# Reading a TetR-family binder, mutation by mutation

The target is the TetR C-terminal Firmicutes type domain-containing protein, a transcriptional regulator from Clostridiaceae.

Target sequence: MNQILSNKELHNYENLCLYFAYFREHKKLINNLINSNLTNLLLERCSEFFHSLFSGMVCNKSYPREIEKYVIEYIAGGYYKVLIEWAKNGMKESDNEMAKIIYSLIV

Starting binder: MSELLEKILEKLEKAYKNAKKPKFGDFPVVLTLSIFKALFEELEKLKSGQKPKYPVNPEPVKDIFADILRDVMGLSEEETEEVLDELFRFVREE

Every structure and every verdict on binding below comes from computation, not from an experiment.

## A38P/L39F

Is the A38P/L39F variant going to bind the target worse than the starting design, our first running best? Yes, much worse, by prediction, so neither mutation is kept. Both residues sit on the binder's helix 2, where A38 touches the target's L41 and L39 nestles against L38 and L41. With the mutations in, the model no longer settles on a placement for the binder. Proline tends to break helices, which may be part of the trouble, but the larger F39 arrives alongside it and the two can't be separated.

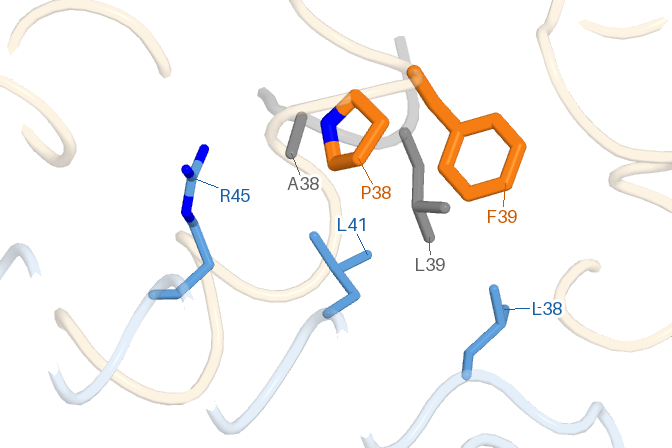
A38P and L39F, with the variant laid onto the earlier pose: old side chains gray, new ones orange, and target residues L38, L41 and R45 blue. The close-ups each come from a single predicted structure, whose polar contacts are dashed; only those that persist from model to model count as bonds in the text.

## T32V/D71Q

Can I order T32V/D71Q without worrying about losing binding? Yes, predicted binding should hold about steady, though with no gain the running best stays as it was. On helix 2, T32 hydrogen-bonds to the target's Y22 and rests on L29. V32 can't make that bond, but it touches Y22, F23 and L29. Greasy contact probably makes up for the lost polar one. D71, on helix 3, is only marginally near H26, and Q71 is no closer.

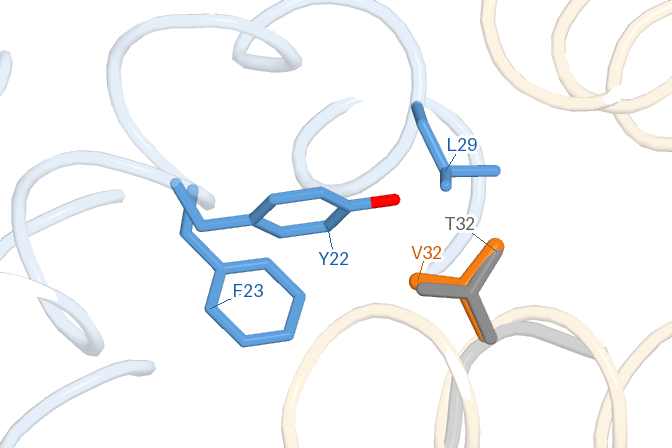
T32V beside target residues Y22, F23 and L29.

## F27A/A38E/Y54W

Indicate whether F27A/A38E/Y54W raises, lowers, or preserves binding to the target. The prediction is that it roughly preserves it, and the running best doesn't change. On helix 2, F27 spans the target's Y19, C46, F49 and F50, while A27 reaches only F49. E38 keeps A38's contact with L41 and adds a salt bridge to R45, though it also sits near the like-charged E44. In a loop, W54 gives up Y54's hydrogen bond to E44 but adds contact with N40. A plausible reading is that the new contacts offset the shrunken side chain at 27.

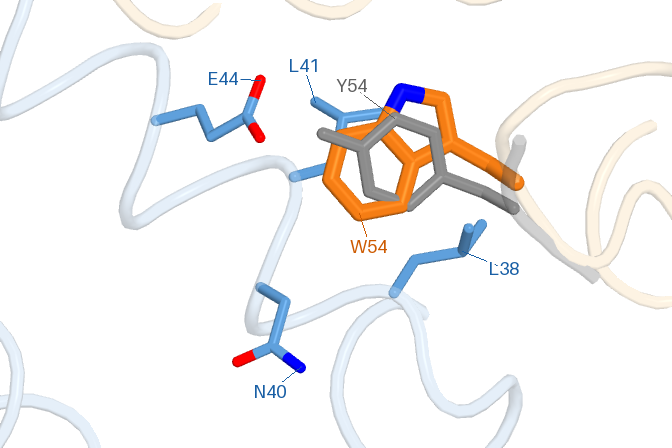
Y54W beside target residues L38, N40, L41 and E44.

## F24D/A38L/P60V

Is the F24D/A38L/P60V variant going to bind the target worse? Yes, worse, according to the model, and the running best stands. F24, on helix 2, lies against the target's N15, Y19 and Y79, and its backbone hydrogen-bonds to E9. D24 keeps only faint contact with N15 and L18. L38 still meets L41, and V60, on helix 3, gains S36. The likeliest weak spot is a charged aspartate where an aromatic ring had been, although three mutations came together.

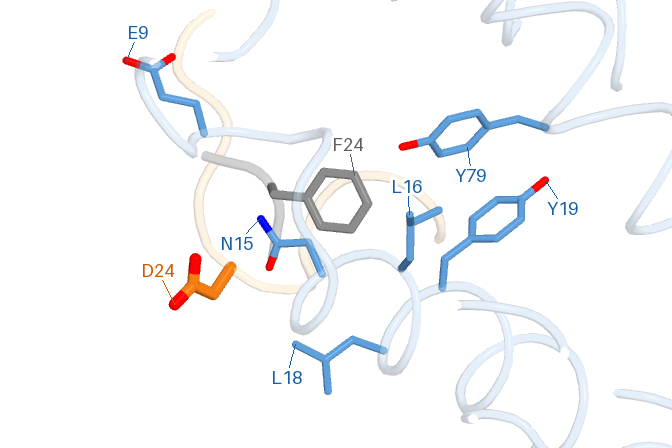
F24D beside target residues E9, N15, L16, L18, Y19 and Y79.

## K20Q/S34L

Can I order K20Q/S34L without worrying about losing binding? Yes, binding is predicted to improve, and both mutations carry forward into a new running best. K20, on helix 1, only grazes the target's S52 and L53, and Q20 does little more at S52. On helix 2, S34 and L34 both lie against R45. Nearby, the binder's Y54 gains a hydrogen bond to R45, while Y16 loses one to E48. Leucine may simply cover more of R45's surface than serine does, but the contacts don't fully explain the gain.

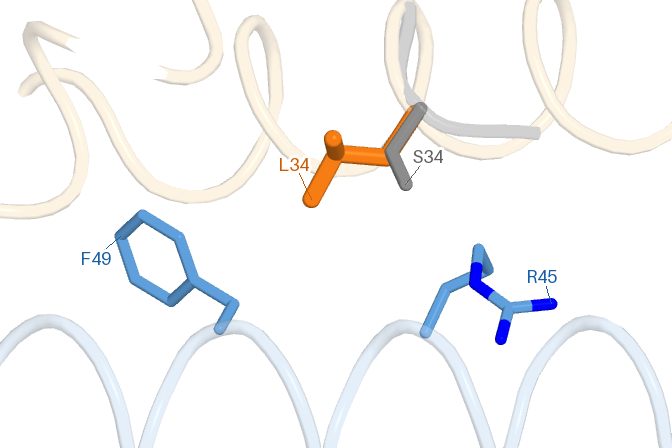
S34L beside target residues R45 and F49.

## F24Y/I64A/I68V

Indicate whether F24Y/I64A/I68V raises, lowers, or preserves binding to the target. It lowers it sharply, by prediction, and the running best is unchanged. F24 now touches the target's E9, N15, F50, F54 and Y79. On helix 3, I64 covers N32 and L33, and I68 covers L29. The variant gets no dependable placement at all. Alanine and valine are both smaller than isoleucine, so lost greasy surface on helix 3 may contribute, but the tyrosine can't be ruled out as the cause.

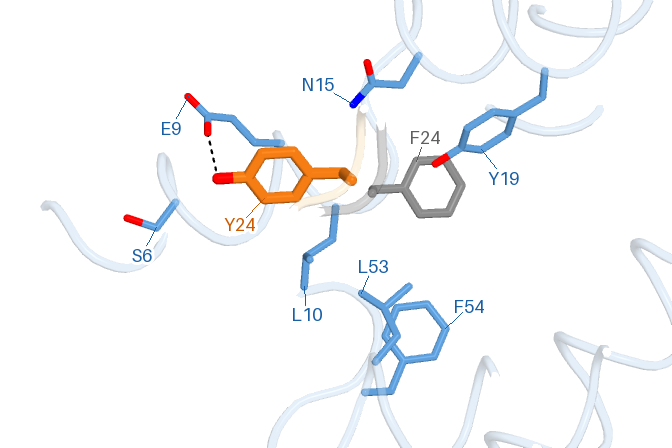
F24Y beside target residues S6, E9, L10, N15, Y19, L53 and F54.

## Y16E/T32I

Is the Y16E/T32I variant going to bind the target worse? Yes, worse, the model expects, and neither mutation is adopted. Position 16, on helix 1, has no steady contact with the target before or after. I32 still rests on the target's L29 but loses T32's hydrogen bond to Y22. That loss alone is a thin explanation, since T32V gave up the same bond at no clear predicted cost. Y54 also loses its hydrogen bond to R45. The contacts leave the cause open.

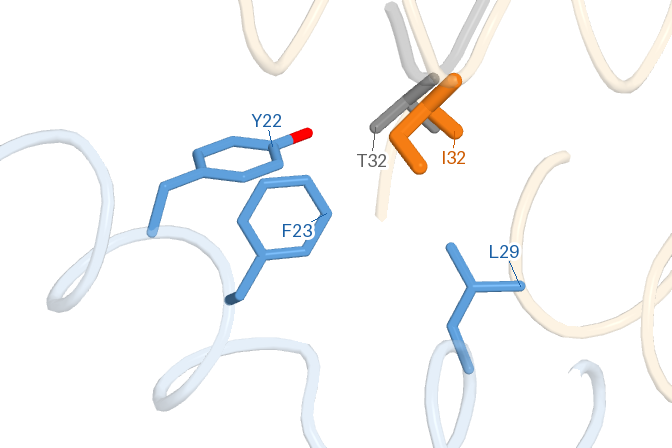
T32I beside target residues Y22, F23 and L29.

## A19Y/I35L

Can I order A19Y/I35L without worrying about losing binding? No, binding likely drops, and the running best remains. A19, on helix 1, sits against the target's F49, whereas Y19 has only a marginal touch on L53. On helix 2, I35 reaches L33, L41 and L42, and L35 keeps just L33. Leucine is as greasy as isoleucine but shaped differently, so fit may matter more than greasiness here. L34 also loses its contact with R45.

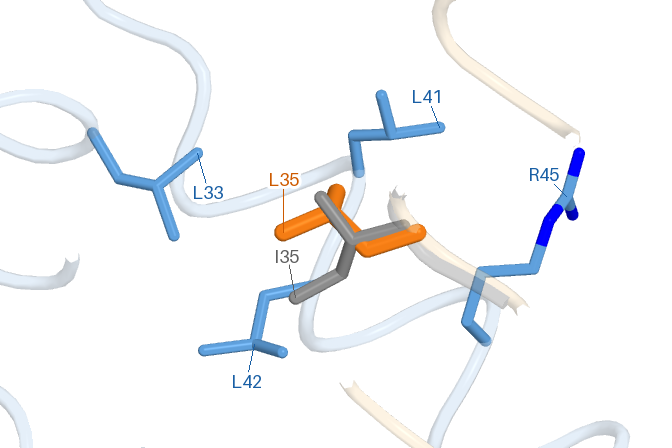
I35L beside target residues L33, L41, L42 and R45.

## P28Y/L39F

Indicate whether P28Y/L39F raises, lowers, or preserves binding to the target. It lowers it by a wide margin, the prediction says, so the running best holds. P28, on helix 2, fits against the target's Y19 and Y22, and L39 against L38 and L41. In the variant, the binder's position becomes uncertain. Both new side chains are bulky aromatics, and crowding is a reasonable suspicion, but nothing here tells us which one matters more.

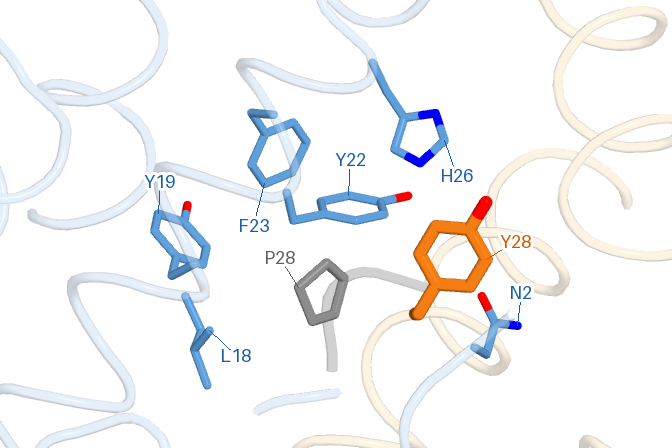
P28Y beside target residues N2, L18, Y19, Y22, F23 and H26.

## Y16F/L31R

Is the Y16F/L31R variant going to bind the target worse? Yes, far worse, by computed ranking, and the running best keeps its Y16 and L31. Position 16 again has no steady contact either way. On helix 2, L31 touches the target's F23, L42, R45 and C46. R31 keeps most of these and adds Y19, with a hydrogen bond, but drops R45. Two positive charges repel, which probably makes arginine a poor neighbor for R45, even with the extra bond.

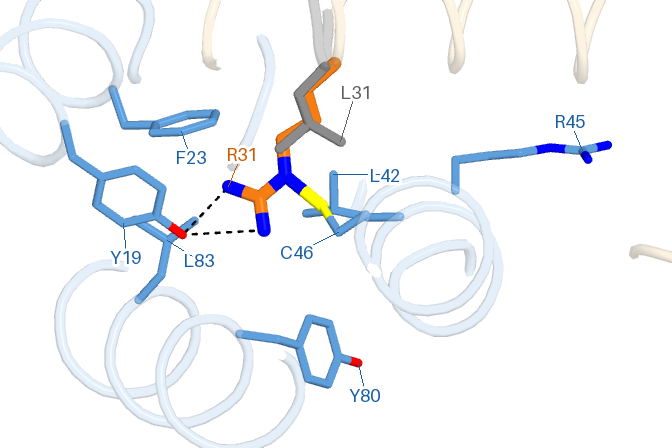
L31R beside target residues Y19, F23, L42, R45, C46, Y80 and L83.

## F27A/V29H

Can I order F27A/V29H without worrying about losing binding? No, predicted binding drops, and the running best is kept. A27 again holds only F49 of the four target residues F27 touches: Y19, C46, F49 and F50. H29, also on helix 2, keeps V29's contact with Y22. The smaller side chain at 27 is a natural suspect, yet F27A came through about even in its earlier combination, so its cost may depend on its surroundings.

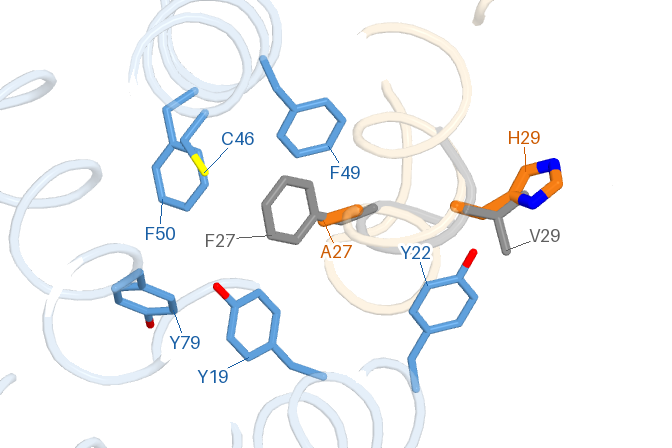
F27A and V29H beside target residues Y19, Y22, C46, F49, F50 and Y79.

## V29R/A38D

Indicate whether V29R/A38D raises, lowers, or preserves binding to the target. It roughly preserves it, by prediction, and the running best stays put. R29 keeps contact with the target's Y22. D38 still touches L41 and forms a salt bridge with R45, a sensible pairing of opposite charges. Against that, F24 loses its backbone hydrogen bond to E9 and its contact with Y79, which may cancel the benefit.

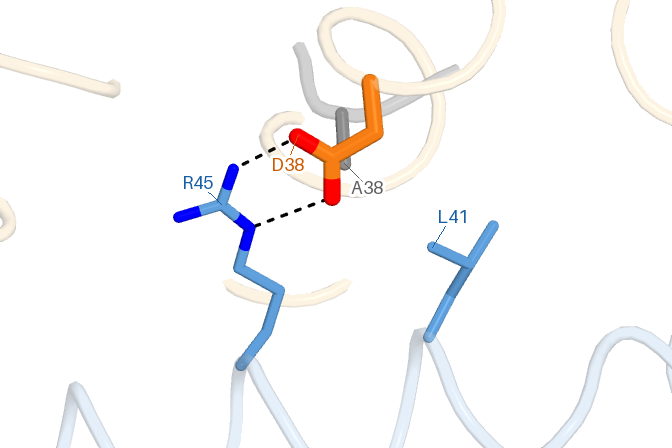
A38D beside target residues L41 and R45.

## A19I/K21N/V29I

Is the A19I/K21N/V29I variant going to bind the target worse? No, about equally, on the computed ranking, so nothing is carried forward. I19 loses A19's contact with the target's F49. K21, in the loop after helix 1, only brushes L53, and N21 only brushes G56. I29 has a fainter hold on Y22 than V29 did. L34 picks up E48 in return. The contacts look slightly poorer overall and don't explain why the ranking holds.

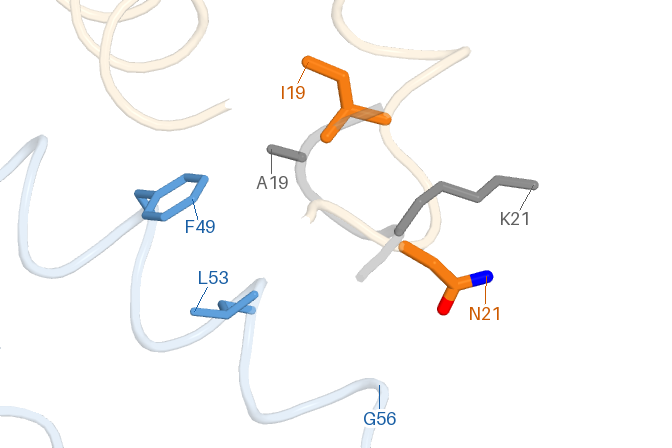
A19I and K21N beside target residues F49, L53 and G56.

## L34M/I35Y

Can I order L34M/I35Y without worrying about losing binding? No, a large loss is predicted, and the running best remains. L34 lies against the target's R45, and its neighbor I35 against L33, L41 and L42. The model can't place the variant reliably. Tyrosine is bigger than isoleucine and carries a polar hydroxyl, a doubtful match for three leucines, though M34 changes at the same time.

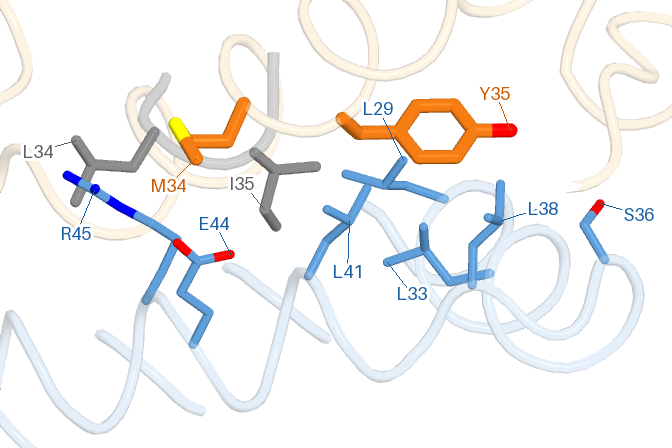
L34M and I35Y beside target residues L29, L33, S36, L38, L41, E44 and R45.

## K53H/Y54K

Indicate whether K53H/Y54K raises, lowers, or preserves binding to the target. It lowers it drastically, by prediction, and the running best is untouched. In the loop after helix 2, K53 forms a salt bridge with the target's E44, while Y54 touches L41 and E44 and hydrogen-bonds to E44 and R45. H53 and K54 have no steady target contact. Losing this whole patch plausibly accounts for the fall, and K54 would also bring positive charge toward R45.

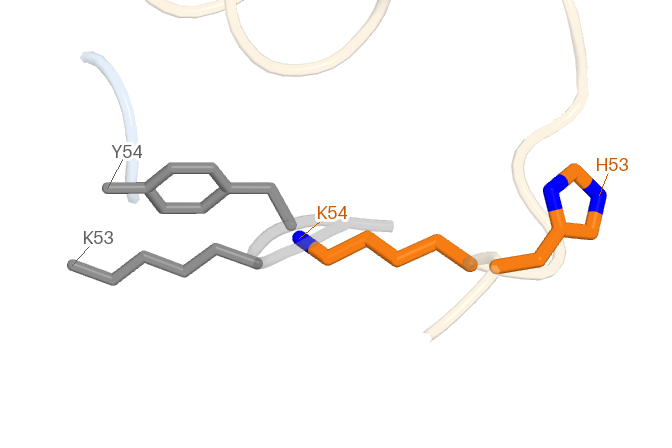
K53H and Y54K, with the old binder laid onto the new pose; no target residue is close enough to be drawn.

## Q20Y/I35Y

Is the Q20Y/I35Y variant going to bind the target worse? Yes, much worse, the model predicts, and the running best carries on. Q20 is only at the edge of the target's S52, so it has little contact to lose. I35 has its three leucines, L33, L41 and L42. Once more no trustworthy placement emerges. I35Y has now met this result with two different partners, which makes its size or polarity a stronger suspect, if not a proven one.

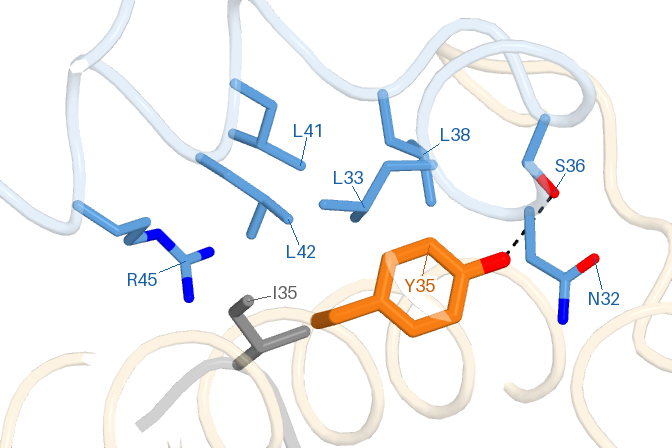
I35Y beside target residues N32, L33, S36, L38, L41, L42 and R45.

## A19L/F27M/I35V

Can I order A19L/F27M/I35V without worrying about losing binding? Yes, binding should improve, by prediction, and all three mutations join the running best. L19 extends A19's contact with the target's F49 to E48 and S52. M27 keeps Y19, F49 and F50 but leaves C46. V35 holds only L41 of I35's three leucines. Wider greasy cover from L19 is the clearest gain, though the trio was never split.

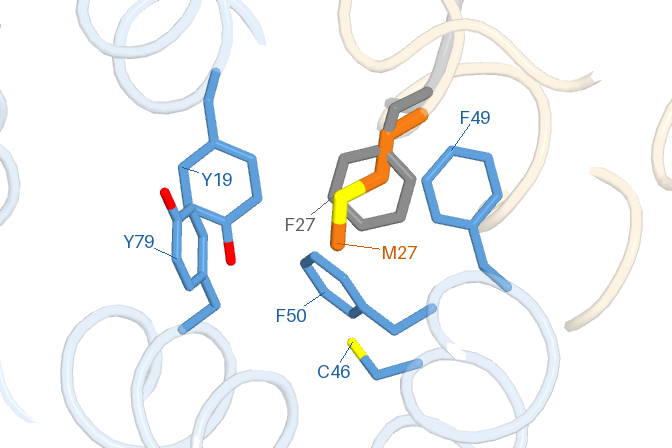
F27M beside target residues Y19, C46, F49, F50 and Y79.

## P22A/G25R/L39D

Indicate whether P22A/G25R/L39D raises, lowers, or preserves binding to the target. It lowers it severely, by prediction, and the running best stands. P22, in a loop, covers the target's F49, S52 and L53; G25 is just within reach of E9 and N15; L39 meets L38 and L41. The variant has no settled position on the target. A charged aspartate facing two leucines is an obvious mismatch, but P22A and G25R may share the blame.

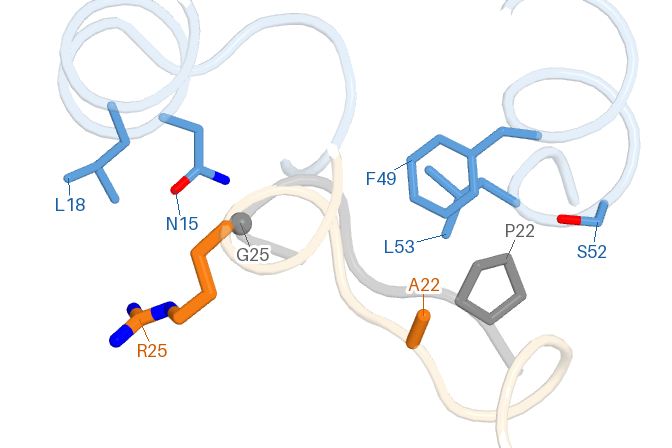
P22A and G25R beside target residues N15, L18, F49, S52 and L53.

## The best design

The overall best is the A19L/F27M/I35V variant, which also carries K20Q/S34L. It is predicted to bind better than the starting design.

Final binder: MSELLEKILEKLEKAYKNLQKPKFGDMPVVLTLLVFKALFEELEKLKSGQKPKYPVNPEPVKDIFADILRDVMGLSEEETEEVLDELFRFVREE

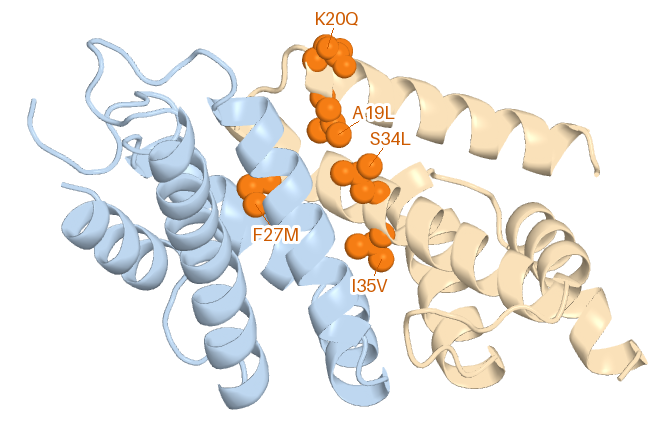
The whole final complex, target pale blue and binder pale orange, with the side chains that differ from the start as orange spheres.

## What this target wants from a binder

The predictions favor a greasy helix 2 backed by a few well-placed polar contacts. At 24, phenylalanine suits the target's Y19 and Y79; aspartate and tyrosine both appear only in losing combinations. Position 27 accepts methionine, while alanine gives mixed results. L31 belongs beside C46 and R45, where arginine looks risky.

Position 35 wants a compact, branched side chain, isoleucine or valine, against L41. Tyrosine there fails in both pairings, and leucine sits in a weaker variant. L39 is best left alone: phenylalanine twice and aspartate once accompany large predicted losses, always with other mutations. Its neighbor, 38, tolerates an acid that can pair with R45, but proline is a poor bet.

On helix 1, leucine at 19 adds useful cover over F49, and tyrosine doesn't. Leucine at 34 belongs to the best design too, though its own share is unknown. Position 29 is forgiving: arginine and isoleucine both pass without clear loss.

In the loop, keep a positive charge at 53 for E44 and an aromatic at 54, where tryptophan also seems tolerable. On helix 3, keep I64 and I68 greasy and full-sized, and leave D67 facing K28 and N32, a sensible charge match that no variant tests. Above all, avoid burying charge among the target's leucines and aromatics, or placing positive charge against R45.